Antibody variants against a thioredoxin family protein

The target is a thioredoxin family protein from Erysipelotrichaceae, and the sequence used may be a single domain of it. The site combines helical surface with neighbouring loops, and the binder is an antibody Fv with heavy and light variable domains.

Target sequence: MKQIHTLEEVNQLKNSTKPVVFLWSANWCPDCLYLVPFLDQIEKDNPDFDFYKLDRDELLDEAIDQEILGIPSFTVFKNSKEIGRFVSKLRKTPQEIQEFLNSVKEA

Starting design: VH: EVQLVQSGAEVKKPGASVKVSCKASGYTSTVDVFHWVRQAPGQGLEWIGGILTVLDFTFYRRKFQGRVTMTADTSTSTVYMELSSLRSEDTAVYYCARIIFEEDDEAEYWGQGTLVTVSS VL: DVQVTQSPSSLSASVGDRVTITCRSSQSLDGDFGNSYLSWYLHKPGKAPQLLIYEVSKRESGVPDRFSGSGSGTDFTLTISSLQPEDFATYYCQQLYEKDYTFGQGTKVEIK

The predicted pose of the binder on its target:
């Protein structure tokens, strides 16, 4: 899963006509590390989305603006509009993430 | 099953370096996190740092920053911890621990420990 | 730097006793963005440490249900509801605050 590092990149990707999933994470966070082994398969299983990883500490102002009140968390954007969110402090399983992505996609 | 086998005991002089290996058996293609923990004689446990092998991401306790380097060789399923500028207070048993993340849980495995003695 | 202090440093108990060990952090672990990352370990001489509890109250697989963790903020507790012969050991809490893992100084549980 590709990591992006700048607010400019985030704002550009929000404009995508294909849905973009932002994974909010931190490499020191155990609940985030739990997900790392599954991220490639989640991405492969959901080709209708483009996935990008954001470091919460690096992009803190954007995390605040999106109201990311916990990590790991997911937000989905299409045409500069947020179309889904899975935001909490709780550890998230691959099954829960898949169910979330299905709900956003109507699959 | 999953086992972690560490390299043998070492005796070093002050100012030298030591490199301890930790070989994982039962290798998987999933992401592994390895931690290093030591215990000096008569002391408690002390965390040194960790490595997320797939991303080659390391995070060290501030006390060891600049003296410790952790690396991984995925072809041999081995992680290494190198500690430089050794002092007598670095005499300890050094443990590696491996966290394997599973769908509903996580499993943590420990090596047998490696005694490093620093003496003049 | 963040420090963690355990209480008591040692205790004597009998098989069947309820044992309570406390851990106090110098910084609140109730972050706005992450869980409270507080773990408990068991350590016996000549053996590797064993994870018992992670994220305050989650029991590691294979750990008996007599072990439980609780707490929030700066104050955390490990409880052993009915001490067994294999439970005589030194117990450590470990916290994660930001990028730093820190062990407490340990609590030795001895047979009475």
């Amino acid at each position: 899963m590709k990591q992006i590092h700048t607010l400019e990149e985030v704002n550009q990707l929000k404009n995508s006509t294909k849905p973009v999933v932002f994974l909010w994470s931190a490499n020191w966070c155990p609940d985030c590390l739990y997900l790392v082994p599954f991220l490639d398969q989640i991405e492969k299983d959901n080709p209708d989305f483009d996935f990008y990883k954001l470091d919460r500490d690096e992009l803190l102002d954007e995390a605040i603006d999106q109201e990311i009140l916990g990590i790991p968390s997911f937000t989905v954007f299409k045409n500069s509009k947020e179309i889904g969110r899975f935001v909490s402090k709780l550890r998230k399983t691959p099954q829960e993430i898949q169910e979330f992505l299905n709900s956003v996609k109507e699959a | 099953e999953v086992q972690l086998v560490q390299s043998g005991a070492e005796v070093k002089k002050p100012g030298a370096s030591v490199k301890v290996s930790c070989k994982a058996s039962g290798y998987t293609s999933t992401v592994d996190v390895f931690h290093w923990v030591r215990q000096a004689p008569g002391q408690g446990l002390e965390w040194i740092g960790g490595i997320l092998t797939v991303l080659d991401f390391t995070f060290y306790r501030r006390k060891f920053q600049g003296r410790v380097t952790m690396t991984a060789d995925t072809s041999t399923s081995t992680v290494y911890m190198e500690l430089s500028s050794l002092r007598s207070e670095d005499t300890a048993v050094y443990y590696c621990a491996r966290i394997i993340f599973e769908e509903d849980d996580e499993a943590e495995y420990w090596g047998q420990g490696t005694l490093v003695t620093v003496s003049s | 730097d963040v420090q963690v202090t355990q209480s008591p440093s040692s205790l004597s108990a009998s098989v069947g006793d309820r044992v309570t060990i406390t851990c106090r952090s110098s910084q609140s672990l109730d972050g706005d963005f992450g869980n409270s990352y507080l773990s408990w370990y068991l350590h016996k001489p000549g053996k590797a440490p064993q994870l018992l509890i992670y994220e305050v109250s989650k029991r590691e697989s294979g750990v008996p249900d007599r072990f439980s963790g609780s707490g929030s903020g700066t104050d955390f507790t490990l409880t052993i509801s009915s001490l067994q012969p294999e439970d005589f050991a030194t117990y450590y809490c470990q916290q994660l605050y930001e990028k730093d893992y820190t062990f407490g100084q340990g609590t030795k549980v001895e047979i009475k």

Nothing here is measured in a laboratory: structures and outcomes alike are computed predictions. Numbering is sequential along each chain and follows no antibody convention.

In the starting complex, the heavy chain meets target N27, L33, Y34, P37 and R91. The light chain covers target W28, P30 and D31 and reaches target loop residues R56, I68, I71 and K89. Each step makes one replacement in the parent sequence, meaning the best design so far, and is compared with it.

Step 1. After D to W at light position 32, predicted binding is essentially unchanged. The aspartate, in CDR-L1, only brushes target L69 and K89, whereas tryptophan rests against L69, and light E98 gains a salt bridge with target R56. These added contacts bring no evident advantage, and the parent sequence stays.

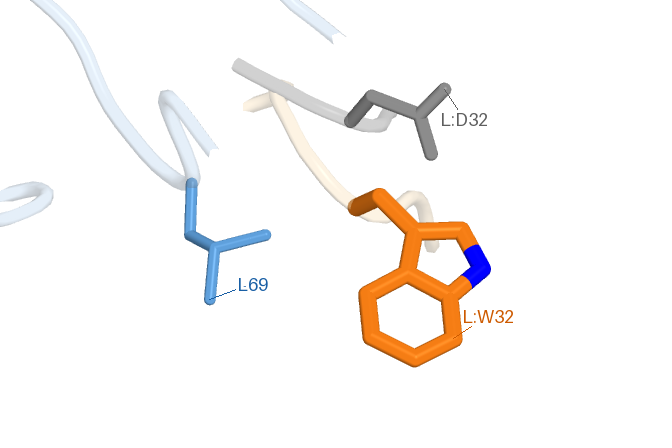
D to W at light position 32 beside target L69, with the old side chain gray, the new one orange and target residues blue. Only one of the repeated predictions is pictured each time, with dashes for its possible hydrogen bonds; the text goes by what most predictions agree on, which may be fewer bonds.

Step 2. Replacing D with E at heavy position 104 is expected to make the antibody bind no differently. Neither residue holds a lasting target contact from this CDR-H3 position. The replacement keeps the charge and adds only a methylene group, and it is not retained.

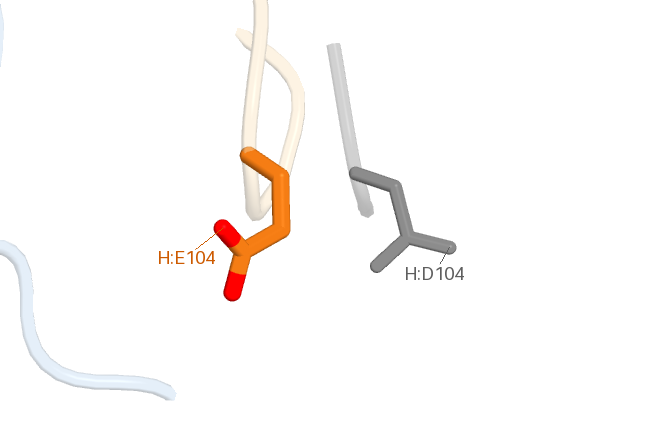
D to E at heavy position 104, with no target residue near enough to be drawn.

Step 3. For F to W at heavy position 101, the prediction is no real effect on binding. This CDR-H3 phenylalanine lies against target L33 and Y34, and the larger indole also reaches target P30. Heavy V31 and V33 gain contact with target L33, and heavy L52 with target N27, while light F33 leaves target I68. The helical patch appears to accept a larger ring without rewarding it, so phenylalanine stays.

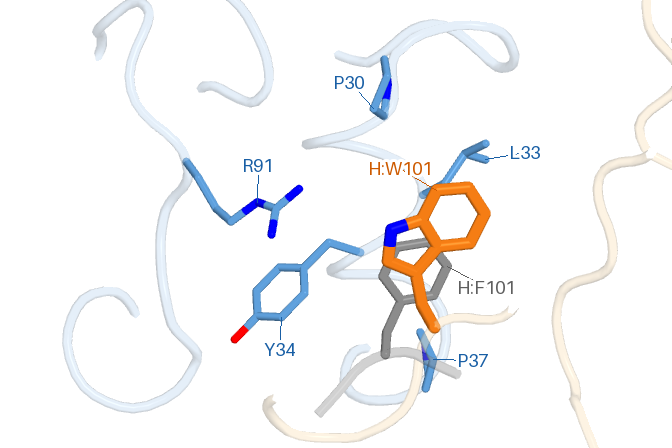
F to W at heavy position 101, with target P30, L33, Y34, P37 and R91.

Step 4. With F to L at heavy position 57, modelled affinity comes out about even with the parent sequence. Both side chains sit against target N27 from CDR-H2, and light N35 picks up a contact with target K89. An aromatic ring seems unnecessary here in this background, but leucine is not carried forward.

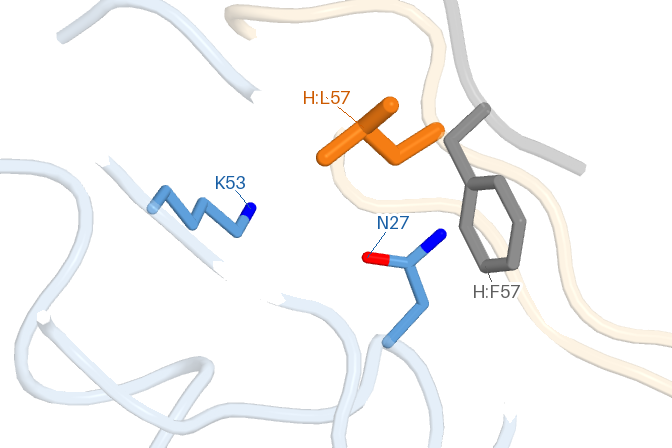
F to L at heavy position 57, near target N27 and K53.

Step 5. Under N to W at light position 35, computed affinity holds steady. The CDR-L1 asparagine grazes target D31 and K89, while tryptophan spreads across target W28, C29, P30, D31 and I71. Light E98 also forms a salt bridge with target R56. However, light Y37 loses target P30 and light L96 loses target W28, so the ring may largely take over surface its neighbours already covered. Asparagine is kept.

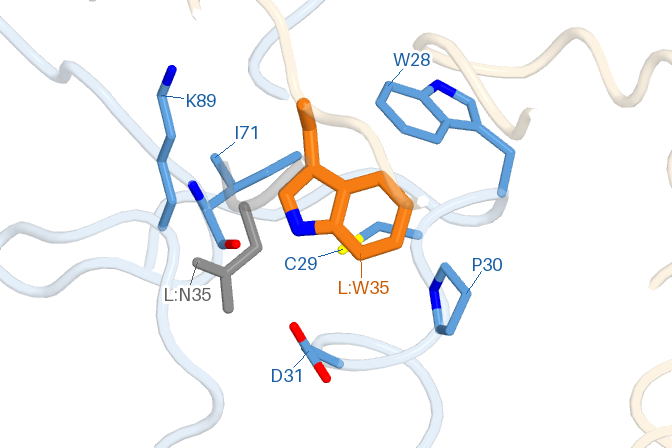
N to W at light position 35, with target W28, C29, P30, D31, I71 and K89.

Step 6. Between the parent sequence and the variant with Y to P at light position 54, the better predicted binder is the parent, by far. This framework tyrosine has no stable target contact, and the variant cannot be placed reliably on the target, so contacts do not explain the loss. Proline restricts the backbone and lacks an amide hydrogen, which may distort the approach to CDR-L2. The replacement is discarded.

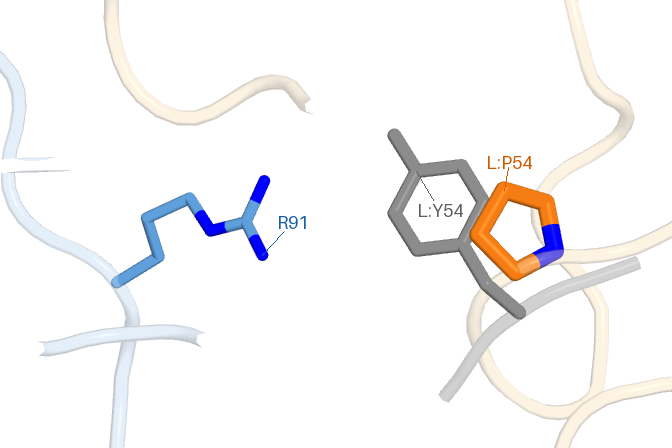
Y to P at light position 54, superposed on the parent pose near target R91.

Step 7. Binding after D to F at light position 32 is predicted to be about the same. Phenylalanine exchanges glancing contacts with target L69 and K89 for firmer packing against L69, while light F33 loses target I68. As with tryptophan, covering this leucine appears to add little, and aspartate remains.

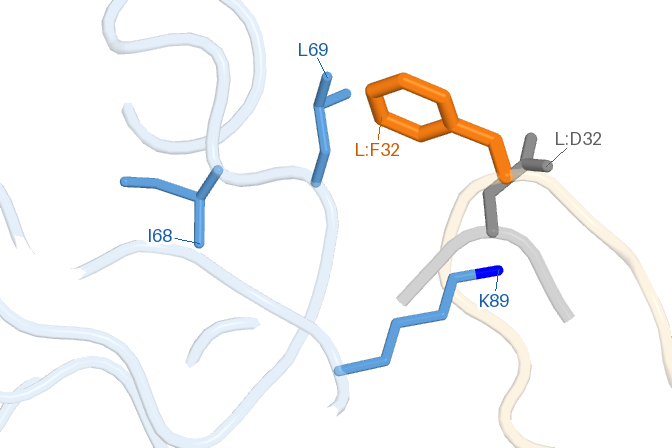
D to F at light position 32, with target I68, L69 and K89.

Step 8. Changing N to G at light position 35 leaves the antibody binding much as before, by prediction. Glycine gives up the faint contacts with target D31 and K89, and light F33 again loses target I68. Since both glycine and tryptophan are tolerated, side-chain size here seems to matter little in this parent sequence, which is retained.

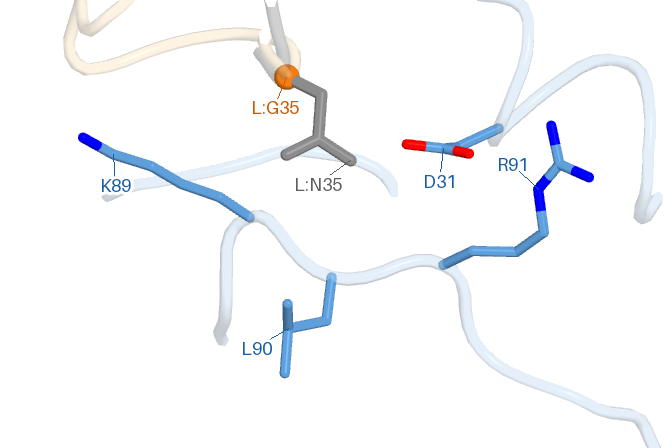
N to G at light position 35, with target D31, K89, L90 and R91.

Step 9. For E to I at heavy position 102, the computed effect on binding is negligible. The CDR-H3 glutamate only skims target Y34, isoleucine makes no persistent contact, and light F33 parts from target I68. The hydrophobic side chain apparently finds nothing to settle against, and the parent sequence stands.

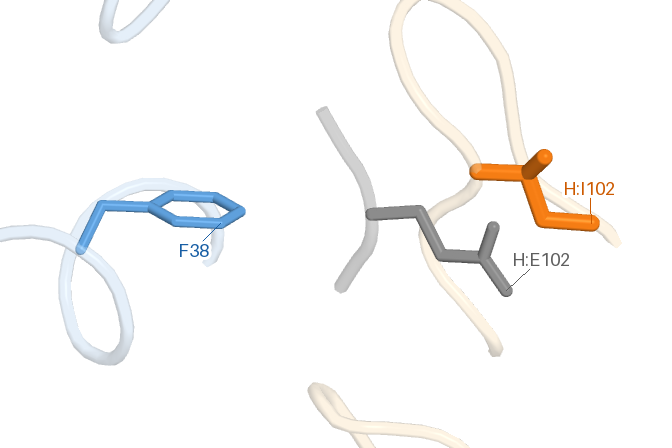
E to I at heavy position 102, near target F38.

Step 10. With F to R at heavy position 101, predicted affinity comes out far behind the parent sequence. Phenylalanine covers target L33 and Y34, whereas the arginine variant yields no dependable bound arrangement. A likely reason is the cost of burying a charge against a largely nonpolar patch. Arginine is rejected.

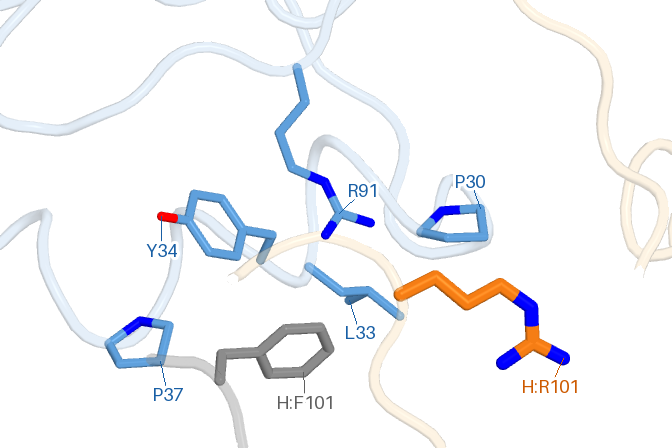
F to R at heavy position 101, superposed on the parent pose with target P30, L33, Y34, P37 and R91.

Step 11. Under F to M at heavy position 101, expected affinity stays level. Methionine keeps the contact with target Y34 but not that with target L33. Taken with tryptophan and arginine, this suggests that the position needs hydrophobic bulk more than a particular ring. The parent sequence is unchanged.

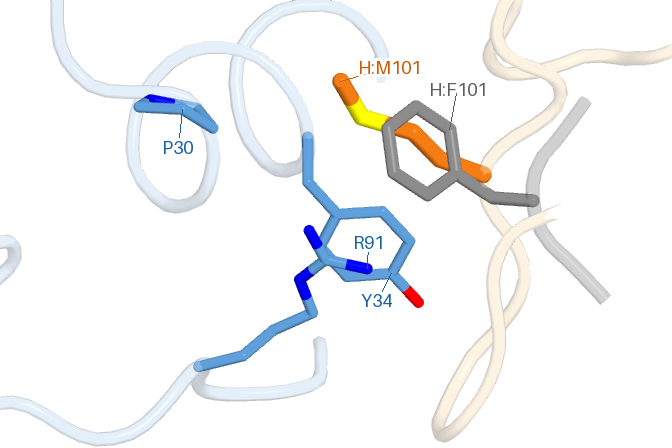
F to M at heavy position 101, with target P30, Y34 and R91.

Step 12. Between the parent sequence and the variant with D to G at heavy position 105, the better predicted binder is the variant. The aspartate has no consistent target contact, but glycine forms a backbone hydrogen bond to target R91, while light F33 loses target I68. Glycine's conformational freedom may let CDR-H3 turn its main chain toward the arginine. This variant becomes the parent sequence.

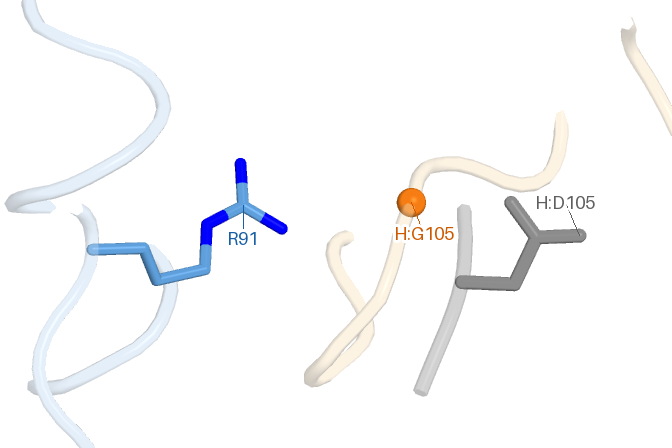
D to G at heavy position 105, beside target R91.

Step 13. After E to I at heavy position 102, now in the presence of heavy G105, predicted binding improves. In this parent the glutamate's backbone hydrogen-bonds to target R91, whereas isoleucine merely brushes target Y34. Elsewhere, heavy F57 and F59 close against target W28, and light G34 gains a main-chain hydrogen bond with target L69. Backbone hydrogen bonds from light D30 to target K89 and from light F33 to target I71 are lost. Because the same replacement is neutral in step 9, its benefit appears to depend on the glycine, perhaps through a resettling of the wider interface. The new parent sequence carries both replacements.

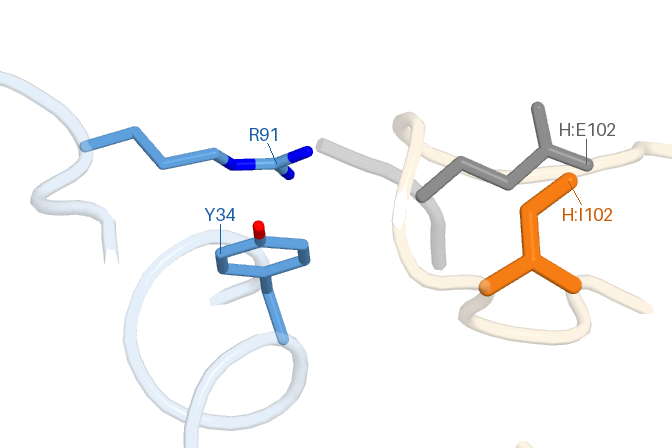
E to I at heavy position 102, with target Y34 and R91.

Step 14. Changing G to D at light position 31 is predicted to make the antibody bind far worse. This CDR-L1 glycine hydrogen-bonds through its backbone to target K89, and with aspartate no trustworthy complex emerges. Although a carboxylate might seem suited to a nearby lysine, the loop may need glycine's small size or unusual backbone angles. Glycine stays.

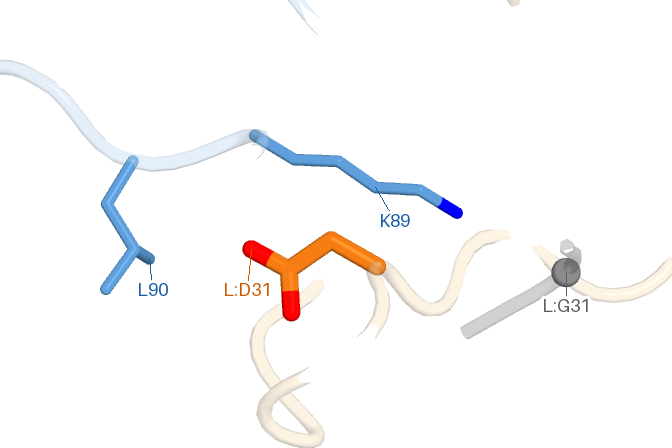
G to D at light position 31, superposed on the parent pose with target K89 and L90.

Step 15. For E to P at heavy position 103, the prediction is reduced binding. The glutamate lies along target F38, while proline loses that contact and only grazes target Y34. Shorter reach or a stiffer CDR-H3 could be responsible, and the replacement is dropped.

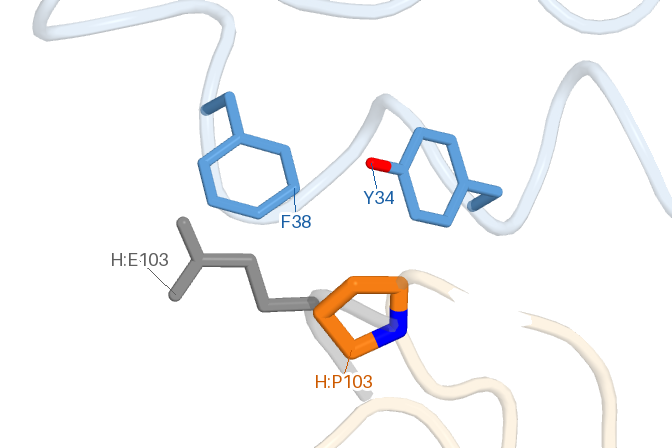
E to P at heavy position 103, with target Y34 and F38.

Step 16. With K to G at light position 99, modelled affinity falls far behind the parent sequence. The CDR-L3 lysine lies against target W28, which glycine scarcely reaches. Heavy F57 also loses target W28, heavy V31 loses target L33, and heavy E103 moves from target F38 to Y34 and T93. A new backbone hydrogen bond from heavy I102 to target R91 does not compensate. The lysine's long aliphatic segment plausibly helps enclose the indole, and lysine is kept.

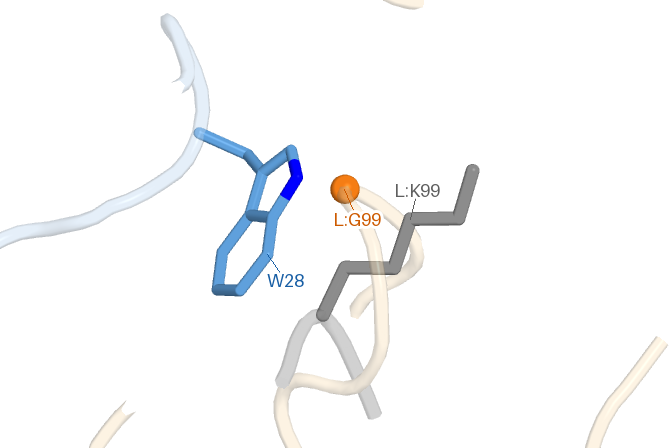
K to G at light position 99, beside target W28.

The best design overall is that of step 13, combining D to G at heavy position 105 with E to I at heavy position 102. It is predicted to bind far better than the starting design, with moderate confidence in the modelled interface.

Final design: VH: EVQLVQSGAEVKKPGASVKVSCKASGYTSTVDVFHWVRQAPGQGLEWIGGILTVLDFTFYRRKFQGRVTMTADTSTSTVYMELSSLRSEDTAVYYCARIIFIEDGEAEYWGQGTLVTVSS VL: DVQVTQSPSSLSASVGDRVTITCRSSQSLDGDFGNSYLSWYLHKPGKAPQLLIYEVSKRESGVPDRFSGSGSGTDFTLTISSLQPEDFATYYCQQLYEKDYTFGQGTKVEIK

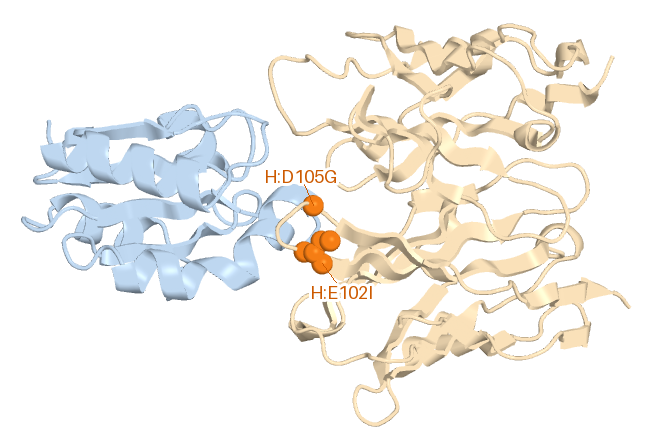
The whole final complex, with the target pale blue, the binder pale orange and side chains that differ from the start as orange spheres.

The predictions favor a binder that covers two nonpolar features of this target. The helical patch of target P30, L33 and Y34 calls for a sizeable hydrophobic residue at heavy position 101, where F, W and M perform alike. Target W28 is surrounded by heavy F57 and F59 and light E98 and K99, with the long side chain at light 99 strongly preferred to glycine. Alongside these, heavy E103 meets target F38, heavy E106 pairs with target R91, and light Y37 hydrogen-bonds to target D31, although the last two positions are untested.

In the loops, the predictions favor glycine at light 31 and heavy 105, where backbone hydrogen bonds to target K89 and R91 can form, and isoleucine at heavy 102 once heavy G105 is present. They give no reward for aromatic bulk at light 32 or 35. They argue against arginine at heavy 101, aspartate at light 31, glycine at light 99, and proline at heavy 103 or light 54.